Client: The target is tRNA 2-thiouridine synthesizing protein D from Umboniibacter.

Target sequence: MKFSLLISCAPQLSEMHHNALSFAQAVLDSGHTLESVFFWGEGTSTALKTSVSPRDEHDAATLWRDIAALGGTDLNVCIASATRRGILNKSEAKRHDLPDATVASGFNIVGLGALIEAELSADRVVRF

Starting minibinder: MIEIDGYRIPITFDEEKGTYSVYLYDPNGNLIAYSEDIETLEDVKELVAVLMKFLKSIIKRNQ

Co-folded model of the target and the binder:
Amino acid sequence: MKFSLLISCAPQLSEMHHNALSFAQAVLDSGHTLESVFFWGEGTSTALKTSVSPRDEHDAATLWRDIAALGGTDLNVCIASATRRGILNKSEAKRHDLPDATVASGFNIVGLGALIEAELSADRVVRF
Amino acid sequence: MIEIDGYRIPITFDEEKGTYSVYLYDPNGNLIAYSEDIETLEDVKELVAVLMKFLKSIIKRNQ
Repeated sequence: MKFSLLISCAPQLSEMHHNALSFAQAVLDSGHTLESVFFWGEGTSTALKTSVSPRDEHDAATLWRDIAALGGTDLNVCIASATRRGILNKSEAKRHDLPDATVASGFNIVGLGALIEAELSADRVVRF
Repeated sequence: MIEIDGYRIPITFDEEKGTYSVYLYDPNGNLIAYSEDIETLEDVKELVAVLMKFLKSIIKRNQ
């Protein structure tokens, strides 16, 4: 079964975001495919590369990259939500005369079409 | 309805669409995850199996 996740909760190690990570692992542990994870709204903060965790806390971006490496999963970020929150790829940073991209490695900034395509492709969409 | 350690997994059927929905509530009654437009009971069973595996992991972590 092919799963895709939609995540709108913020990554500050809240119970809701950690539950999404545990569910993603459960998909893979069950022998299913995790095709994509789509971050939107407050969930896009996961992909901000300057969002570092205190020394004793887990980095949400790193945890999602580990899931993606294990499952071959696309980590996608809504372009509208990302832009509003200062999460930019290299081309967008250059357009605004900024010195570097702010999107974390392993995350792709995408439009609504990628969400629609993921919903049509997946056997199951789960929302957090 | 399935219940484990206060977590609840209600399953509903939409007569007009002919599809199922699966919801996951925490012990405090908060909706924490859901999936809609599930066409078959077989797919519901597969999703519930994944949810049960996930719940076992988070319940063990919280003990």

Consultant: Every structure and outcome we discuss comes from computation, with no affinity measured.

Client: What do the binder replacements Ile38Asn and Ser57Asn do together?

Consultant: They are predicted to impair binding. Originally, loop residue Ile38 rests against target Arg124, while helix residue Ser57 grazes target Ser22. The mutant cannot be placed reliably. Losing a nonpolar partner for arginine's hydrocarbon stem may hurt, but either replacement could be responsible. The starting design stays the baseline.

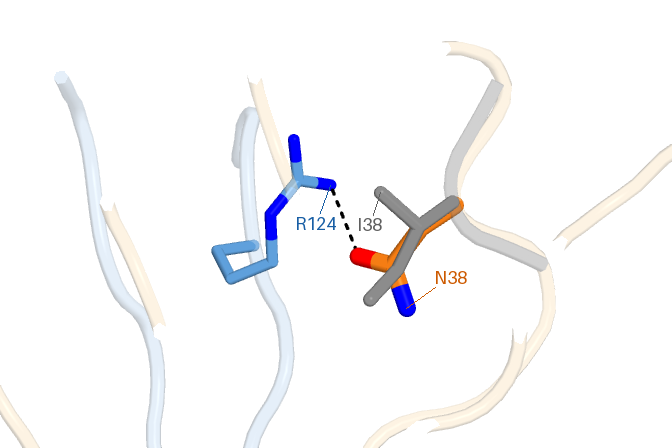
Ile38Asn beside target Arg124, with the old side chain gray, the new one orange and the target blue. Dashes in these pictures mark polar contacts in a single prediction; the text follows the consensus of the predictions, so the two can differ.

Client: What about Ser35Arg with Arg61His?

Consultant: This pair is predicted to impair binding severely. In the baseline, strand residue Ser35 hydrogen-bonds to the target's Val125 backbone and touches its Val126, while helix residue Arg61 hydrogen-bonds to target His18 and Ser22. The mutant has no dependable bound arrangement. Perhaps arginine is too bulky where the strands meet.

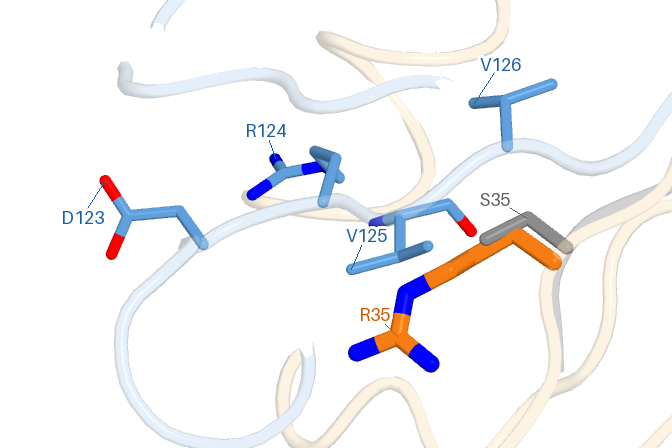
Ser35Arg with target Asp123, Arg124, Val125 and Val126.

Client: And Leu41Glu?

Consultant: Predicted binding is essentially unchanged, so Leu41 stays. Neither side chain at this helix position keeps contact with the target, which probably explains why the added charge matters little.

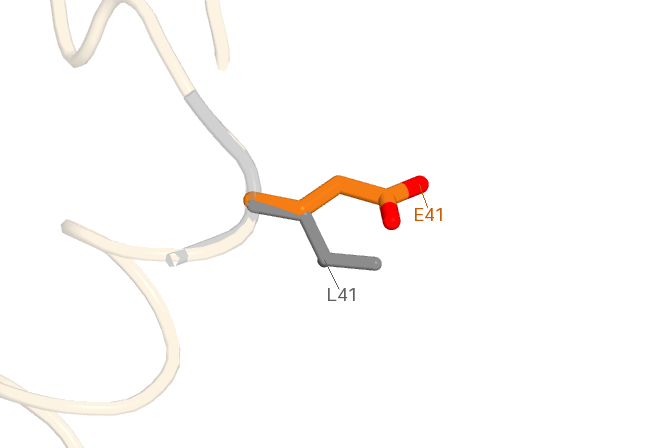
Leu41Glu, with no target residue near enough to draw.

Client: What does Arg61His do alone?

Consultant: It leaves predicted binding about level and is not kept. Histidine gives up the hydrogen bonds to target His18 and Ser22, so they appear dispensable. That points to Ser35Arg as the likelier problem in the earlier pair.

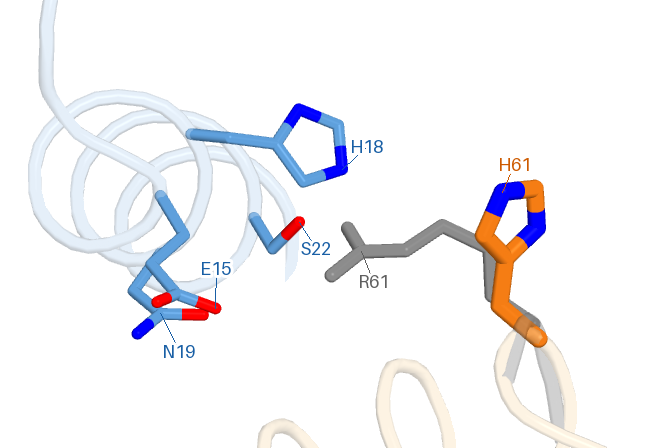
Arg61His with target Glu15, His18, Asn19 and Ser22.

Client: How do Ile38Val and Glu46Phe fare?

Consultant: Together they are predicted to impair binding greatly. Valine shortens the side chain against target Arg124. Helix residue Glu46 touches target Met1 and hydrogen-bonds to target His32, a bond phenylalanine's side chain cannot make. With the mutant's placement uncertain, the cause remains open.

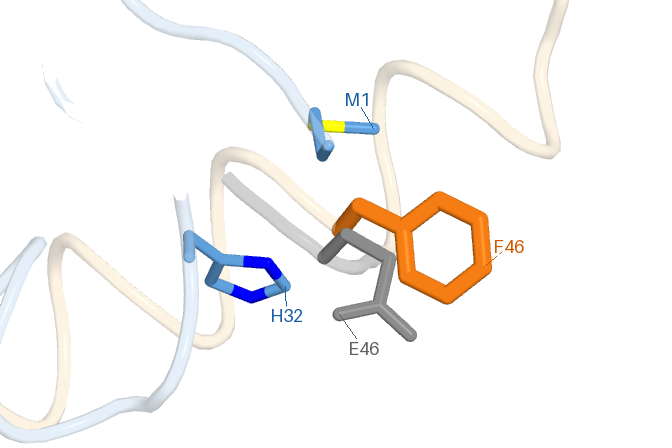
Glu46Phe with target Met1 and His32.

Client: What happens with Ile32Arg and Tyr34Ile?

Consultant: These strand replacements are predicted to impair binding. Ile32 lies against target Met16, and Tyr34 lies along target Arg127, the two backbones hydrogen-bonded. No trustworthy complex emerges for the mutant. Charge may suit the methionine poorly, and isoleucine, though capable of backbone pairing, lacks tyrosine's flat face.

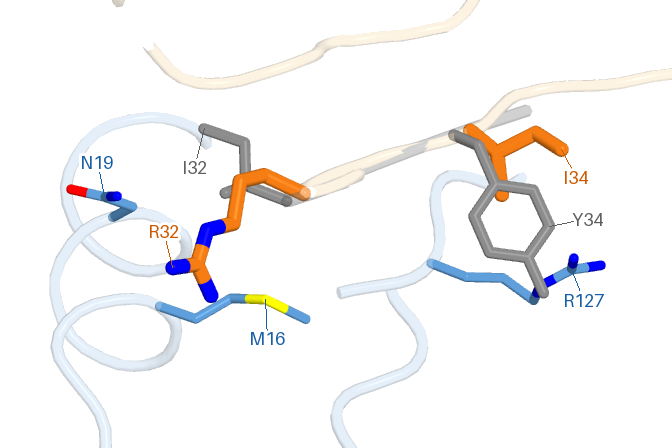
Tyr34Ile and Ile32Arg with target Met16, Asn19 and Arg127.

Client: And Asp37Pro with Val50Ala?

Consultant: That mutant is predicted to impair binding sharply. Baseline Val50, on the helix, nestles among target Phe3, Phe23, Ala26 and Val27, while loop residue Asp37 only brushes target Arg124. Alanine might underfill the hydrophobic patch, or proline might distort the loop, but the mutant's position is too uncertain to tell.

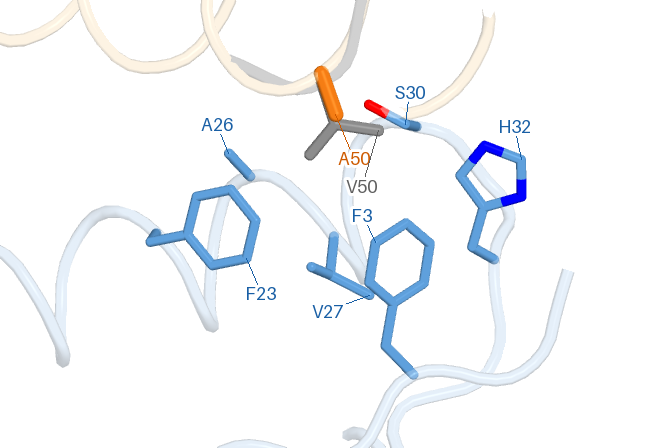
Val50Ala, overlaid on the baseline pose, with target Phe3, Phe23, Ala26 and Val27.

Client: What about Phe54Met?

Consultant: It is predicted to improve binding greatly and becomes the baseline. Methionine meets the same target helix residues as phenylalanine: Asn19, Ser22 and Phe23. Along the binder's helix, Leu47 now reaches target Phe23, Lys53 reaches target Ala26, and Ile58 reaches target Asn19. A slimmer, flexible side chain plausibly lets the helices settle together better than the rigid ring allows.

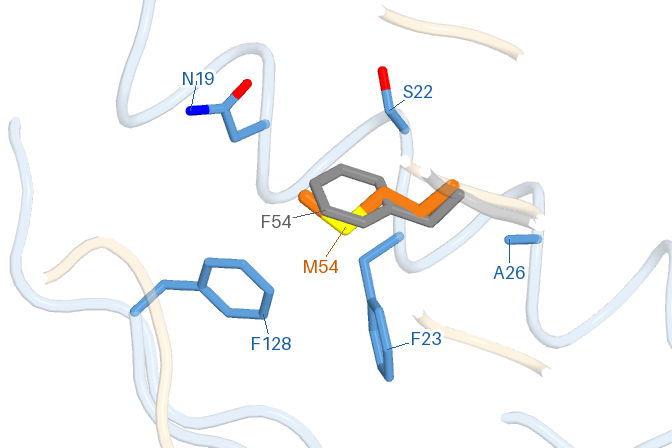
Phe54Met with target Asn19, Ser22, Phe23, Ala26 and Phe128.

Client: On that baseline, what do Ile38Val and Lys53Leu do?

Consultant: They are predicted to impair binding. Val38 still touches target Arg124. Leu53 keeps target Ala26 but loses lysine's contact with target Asp29, possibly sacrificing a favorable charge pairing. Binder Ile32 gains target Asn19 and Phe128, evidently without compensating. Neither replacement is isolated here.

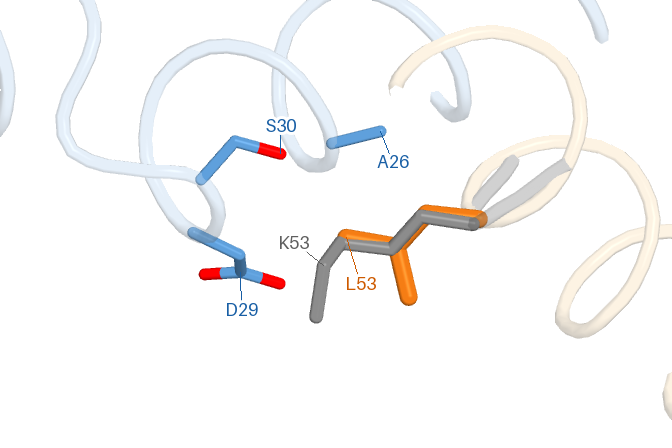
Lys53Leu with target Ala26, Asp29 and Ser30.

Client: How about Leu51Val with Ser57Met?

Consultant: This combination is predicted to improve binding, and both replacements join the baseline. Val51 retains only a light touch on target Phe23, whereas Met57 reaches target Gln25 and Ala26 from a helix position where serine has no lasting contact. Binder Ile32 also gains target Asn19, and Leu47 gains target Arg124. Methionine's reach may extend the interface, though the credit belongs to the pair.

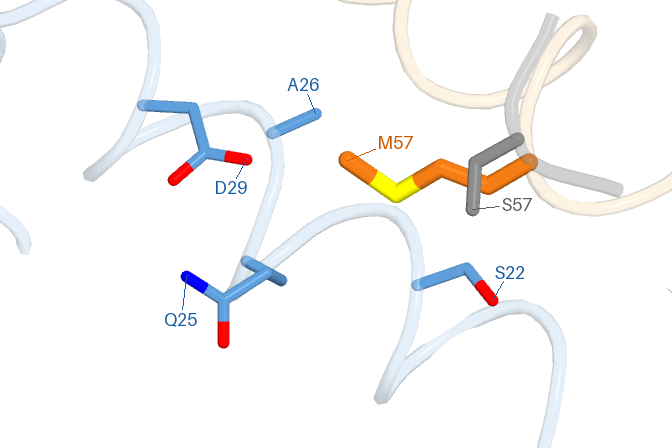
Ser57Met with target Ser22, Gln25, Ala26 and Asp29.

Client: What do Ala33Asp and Leu47Ile do?

Consultant: They are predicted to impair binding substantially. Strand residue Ala33 sits against target Phe128, and Leu47 spans target Phe23 and Arg124. The mutant finds no convincing placement. Burying a charge beside an aromatic ring could be costly, as could branching close to the helix backbone.

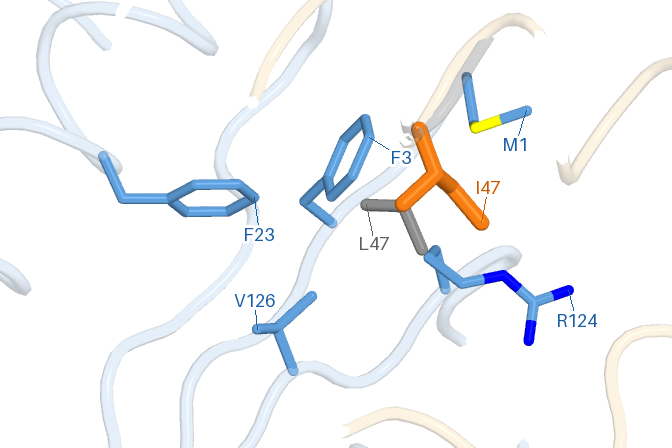
Leu47Ile, overlaid on the baseline pose, with target Met1, Phe3, Phe23, Arg124 and Val126.

Client: And Val50Met with Met57Ile?

Consultant: The pair is predicted to impair binding heavily. Met50 keeps valine's target partners Phe23, Ala26 and Val27 and adds Phe3, Ser30 and His32, while Ile57 adds target Ser22. Hydrogen bonds appear from Glu46 to target His32 and from Lys53 to target Ser30, but Lys53 leaves target Ala26 and Asp29. The contacts alone do not explain so large a drop. Methionine may overfill the patch, so extra contacts need not mean a better fit.

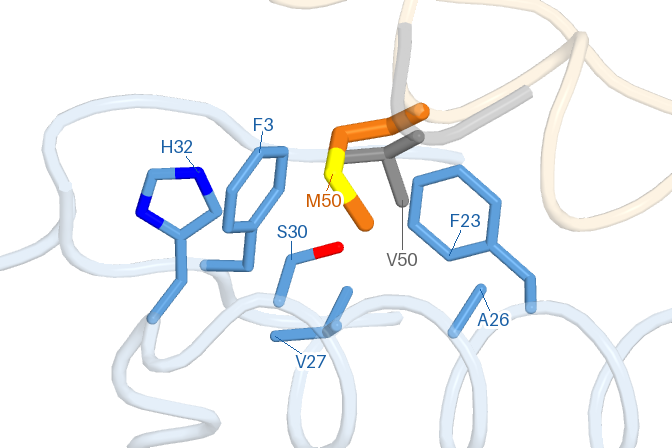
Val50Met with target Phe3, Phe23, Ala26, Val27, Ser30 and His32.

Client: What about Ala33Arg and Val51Thr?

Consultant: These are predicted to impair binding severely, leaving the bound arrangement unresolved. Arginine puts bulk and charge where alanine meets target Phe128, and threonine adds a hydroxyl near target Phe23. Both charged replacements at position 33 accompany large losses, suggesting a preference for something small and nonpolar, although neither comes alone.

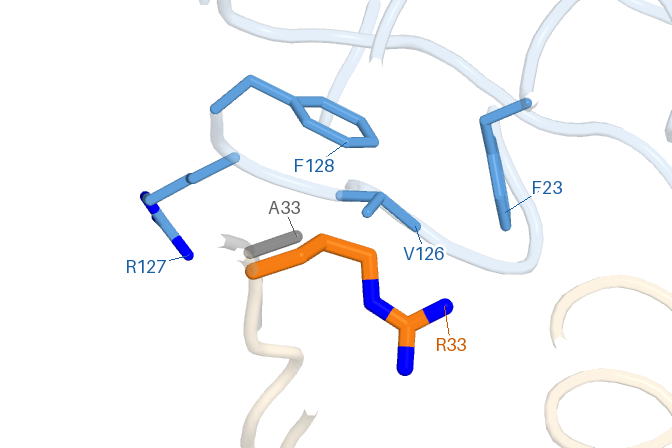
Ala33Arg with target Phe23, Val126, Arg127 and Phe128.

Client: How does Asp43His fare?

Consultant: Predicted binding hardly moves, so Asp43 stays. Either residue at this helix position touches target Met1, suggesting the negative charge is unnecessary. Binder Asp37 gains a backbone hydrogen bond to target Arg124, while Leu47 loses contact with that arginine.

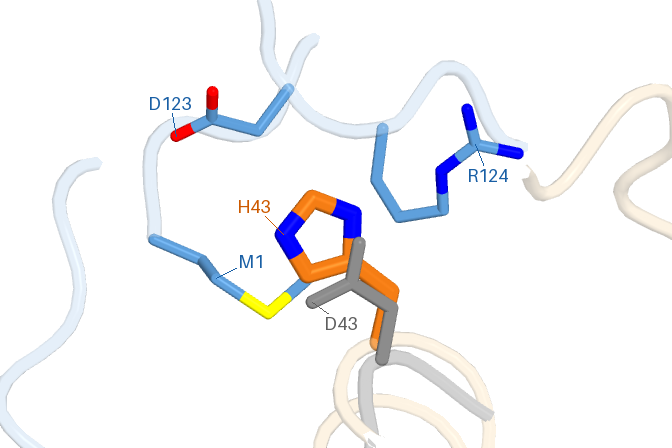
Asp43His with target Met1, Asp123 and Arg124.

Client: And Glu46Lys with Val50Lys?

Consultant: This mutant is predicted to impair binding drastically, and its contacts cannot be trusted. One lysine reverses the charge beside target Met1. The other replaces the valine against target Phe23, Ala26 and Val27, where stripping water from a charged group would probably be expensive.

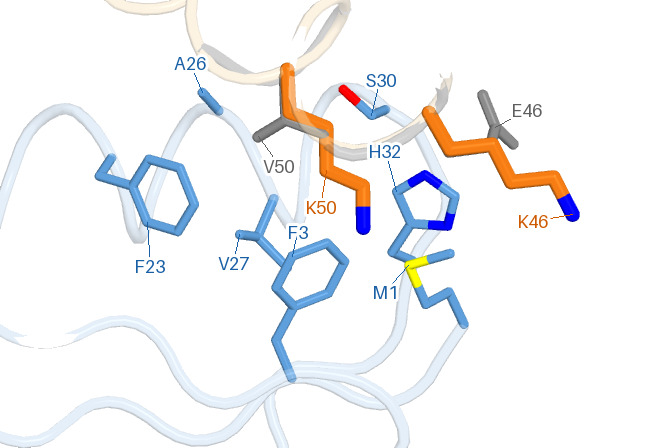
Val50Lys and Glu46Lys, overlaid on the baseline pose, with target Met1, Phe23, Ala26, Val27 and His32.

Client: What does Leu31Met do?

Consultant: It makes no appreciable difference to predicted binding and is not adopted. Both side chains merely skim target Met16 from a loop. Binder Glu46 gains contact and a hydrogen bond with target His32, without evident benefit.

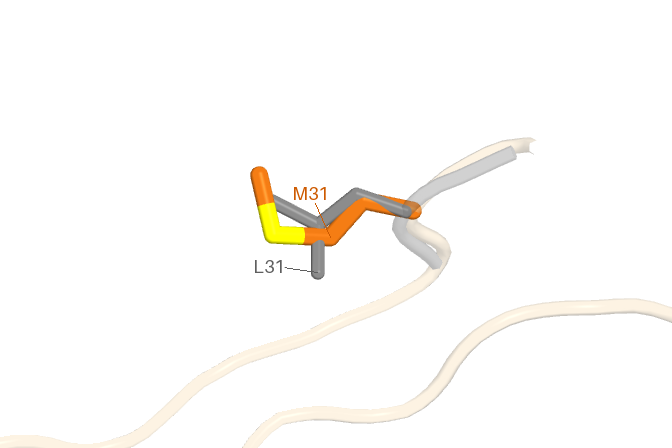
Leu31Met, with no target residue within drawing range.

Client: How about Met54Ser with Ile58Val?

Consultant: Together they are predicted to improve binding, and both enter the baseline. Ser54 gives up methionine's contacts with target Asn19 and Ser22, but stays against target Phe23 and hydrogen-bonds to its backbone. Val58 keeps target Asn19 and releases Ser22. Binder Val51 now sits against target Phe23 and Glu46 engages target His32, while Lys53 loses target Ser30. Smaller side chains may let the helices fit more closely, consistent with Phe54Met, but the individual contributions are unknown.

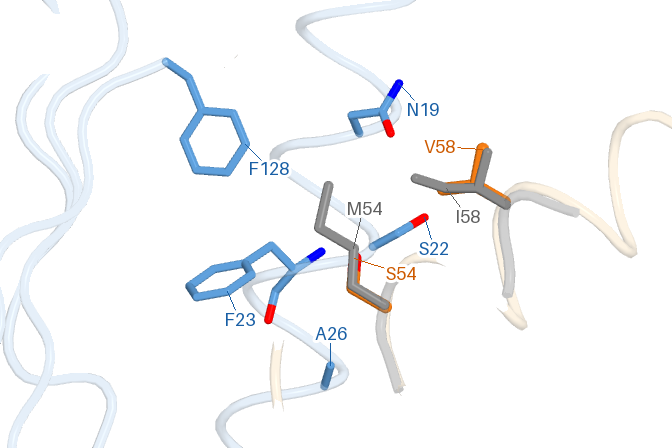
Met54Ser and Ile58Val with target Asn19, Ser22, Phe23, Ala26 and Phe128.

Client: And Thr12Val?

Consultant: Binding is predicted to stay much the same, so Thr12 remains. This strand position has no persistent target contact with either residue, so exchanging a hydroxyl for a methyl probably leaves the interface alone.

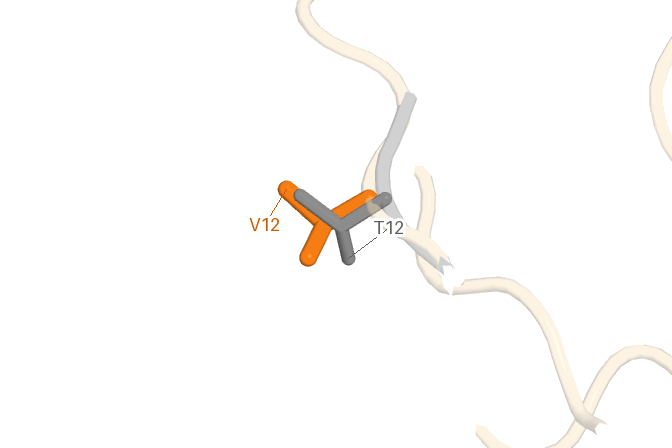
Thr12Val, with no target residue close enough to show.

Client: Which design is best overall?

Consultant: The one carrying Leu51Val, Phe54Ser, Ser57Met and Ile58Val. It has a confidently modelled interface and is predicted to bind far better than the start.

Its sequence: MIEIDGYRIPITFDEEKGTYSVYLYDPNGNLIAYSEDIETLEDVKELVAVVMKSLKMVIKRNQ

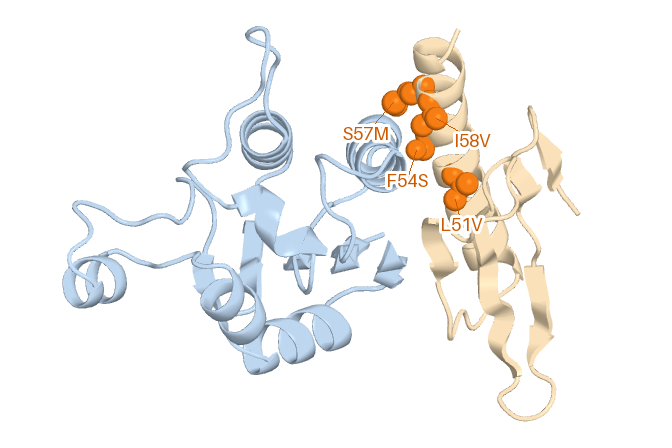
The final complex, with the target pale blue, the binder pale orange and side chains differing from the start as orange spheres.

Client: What does this target want from a binder?

Consultant: The predictions favor a strand paired with the target's Arg124 to Phe128 stretch, plus a helix covering its hydrophobic patch around Phe23.

Along and just beyond the binder's strand, Tyr34, Ser35 and Glu36 supply hydrogen bonds. Nonpolar Ile32, Ala33 and Ile38 meet target Met16, Phe128 and Arg124, respectively. Positions 33 and 35 appear best kept small.

On the helix, the predictions favor Leu47, Val50 and Val51 around target Phe23, flanked by Glu46 near target His32 and Lys53 near target Ala26. They also favor something slimmer than phenylalanine at 54, the clearest single lesson, along with a long methionine at 57 and a compact valine at 58.

They argue against charge at 33 or 50, bulk at 35, and shrinking or enlarging Val50, although those warnings all rest on paired replacements. The single replacements at 12, 31, 41, 43 and 61 offer little predicted gain or loss.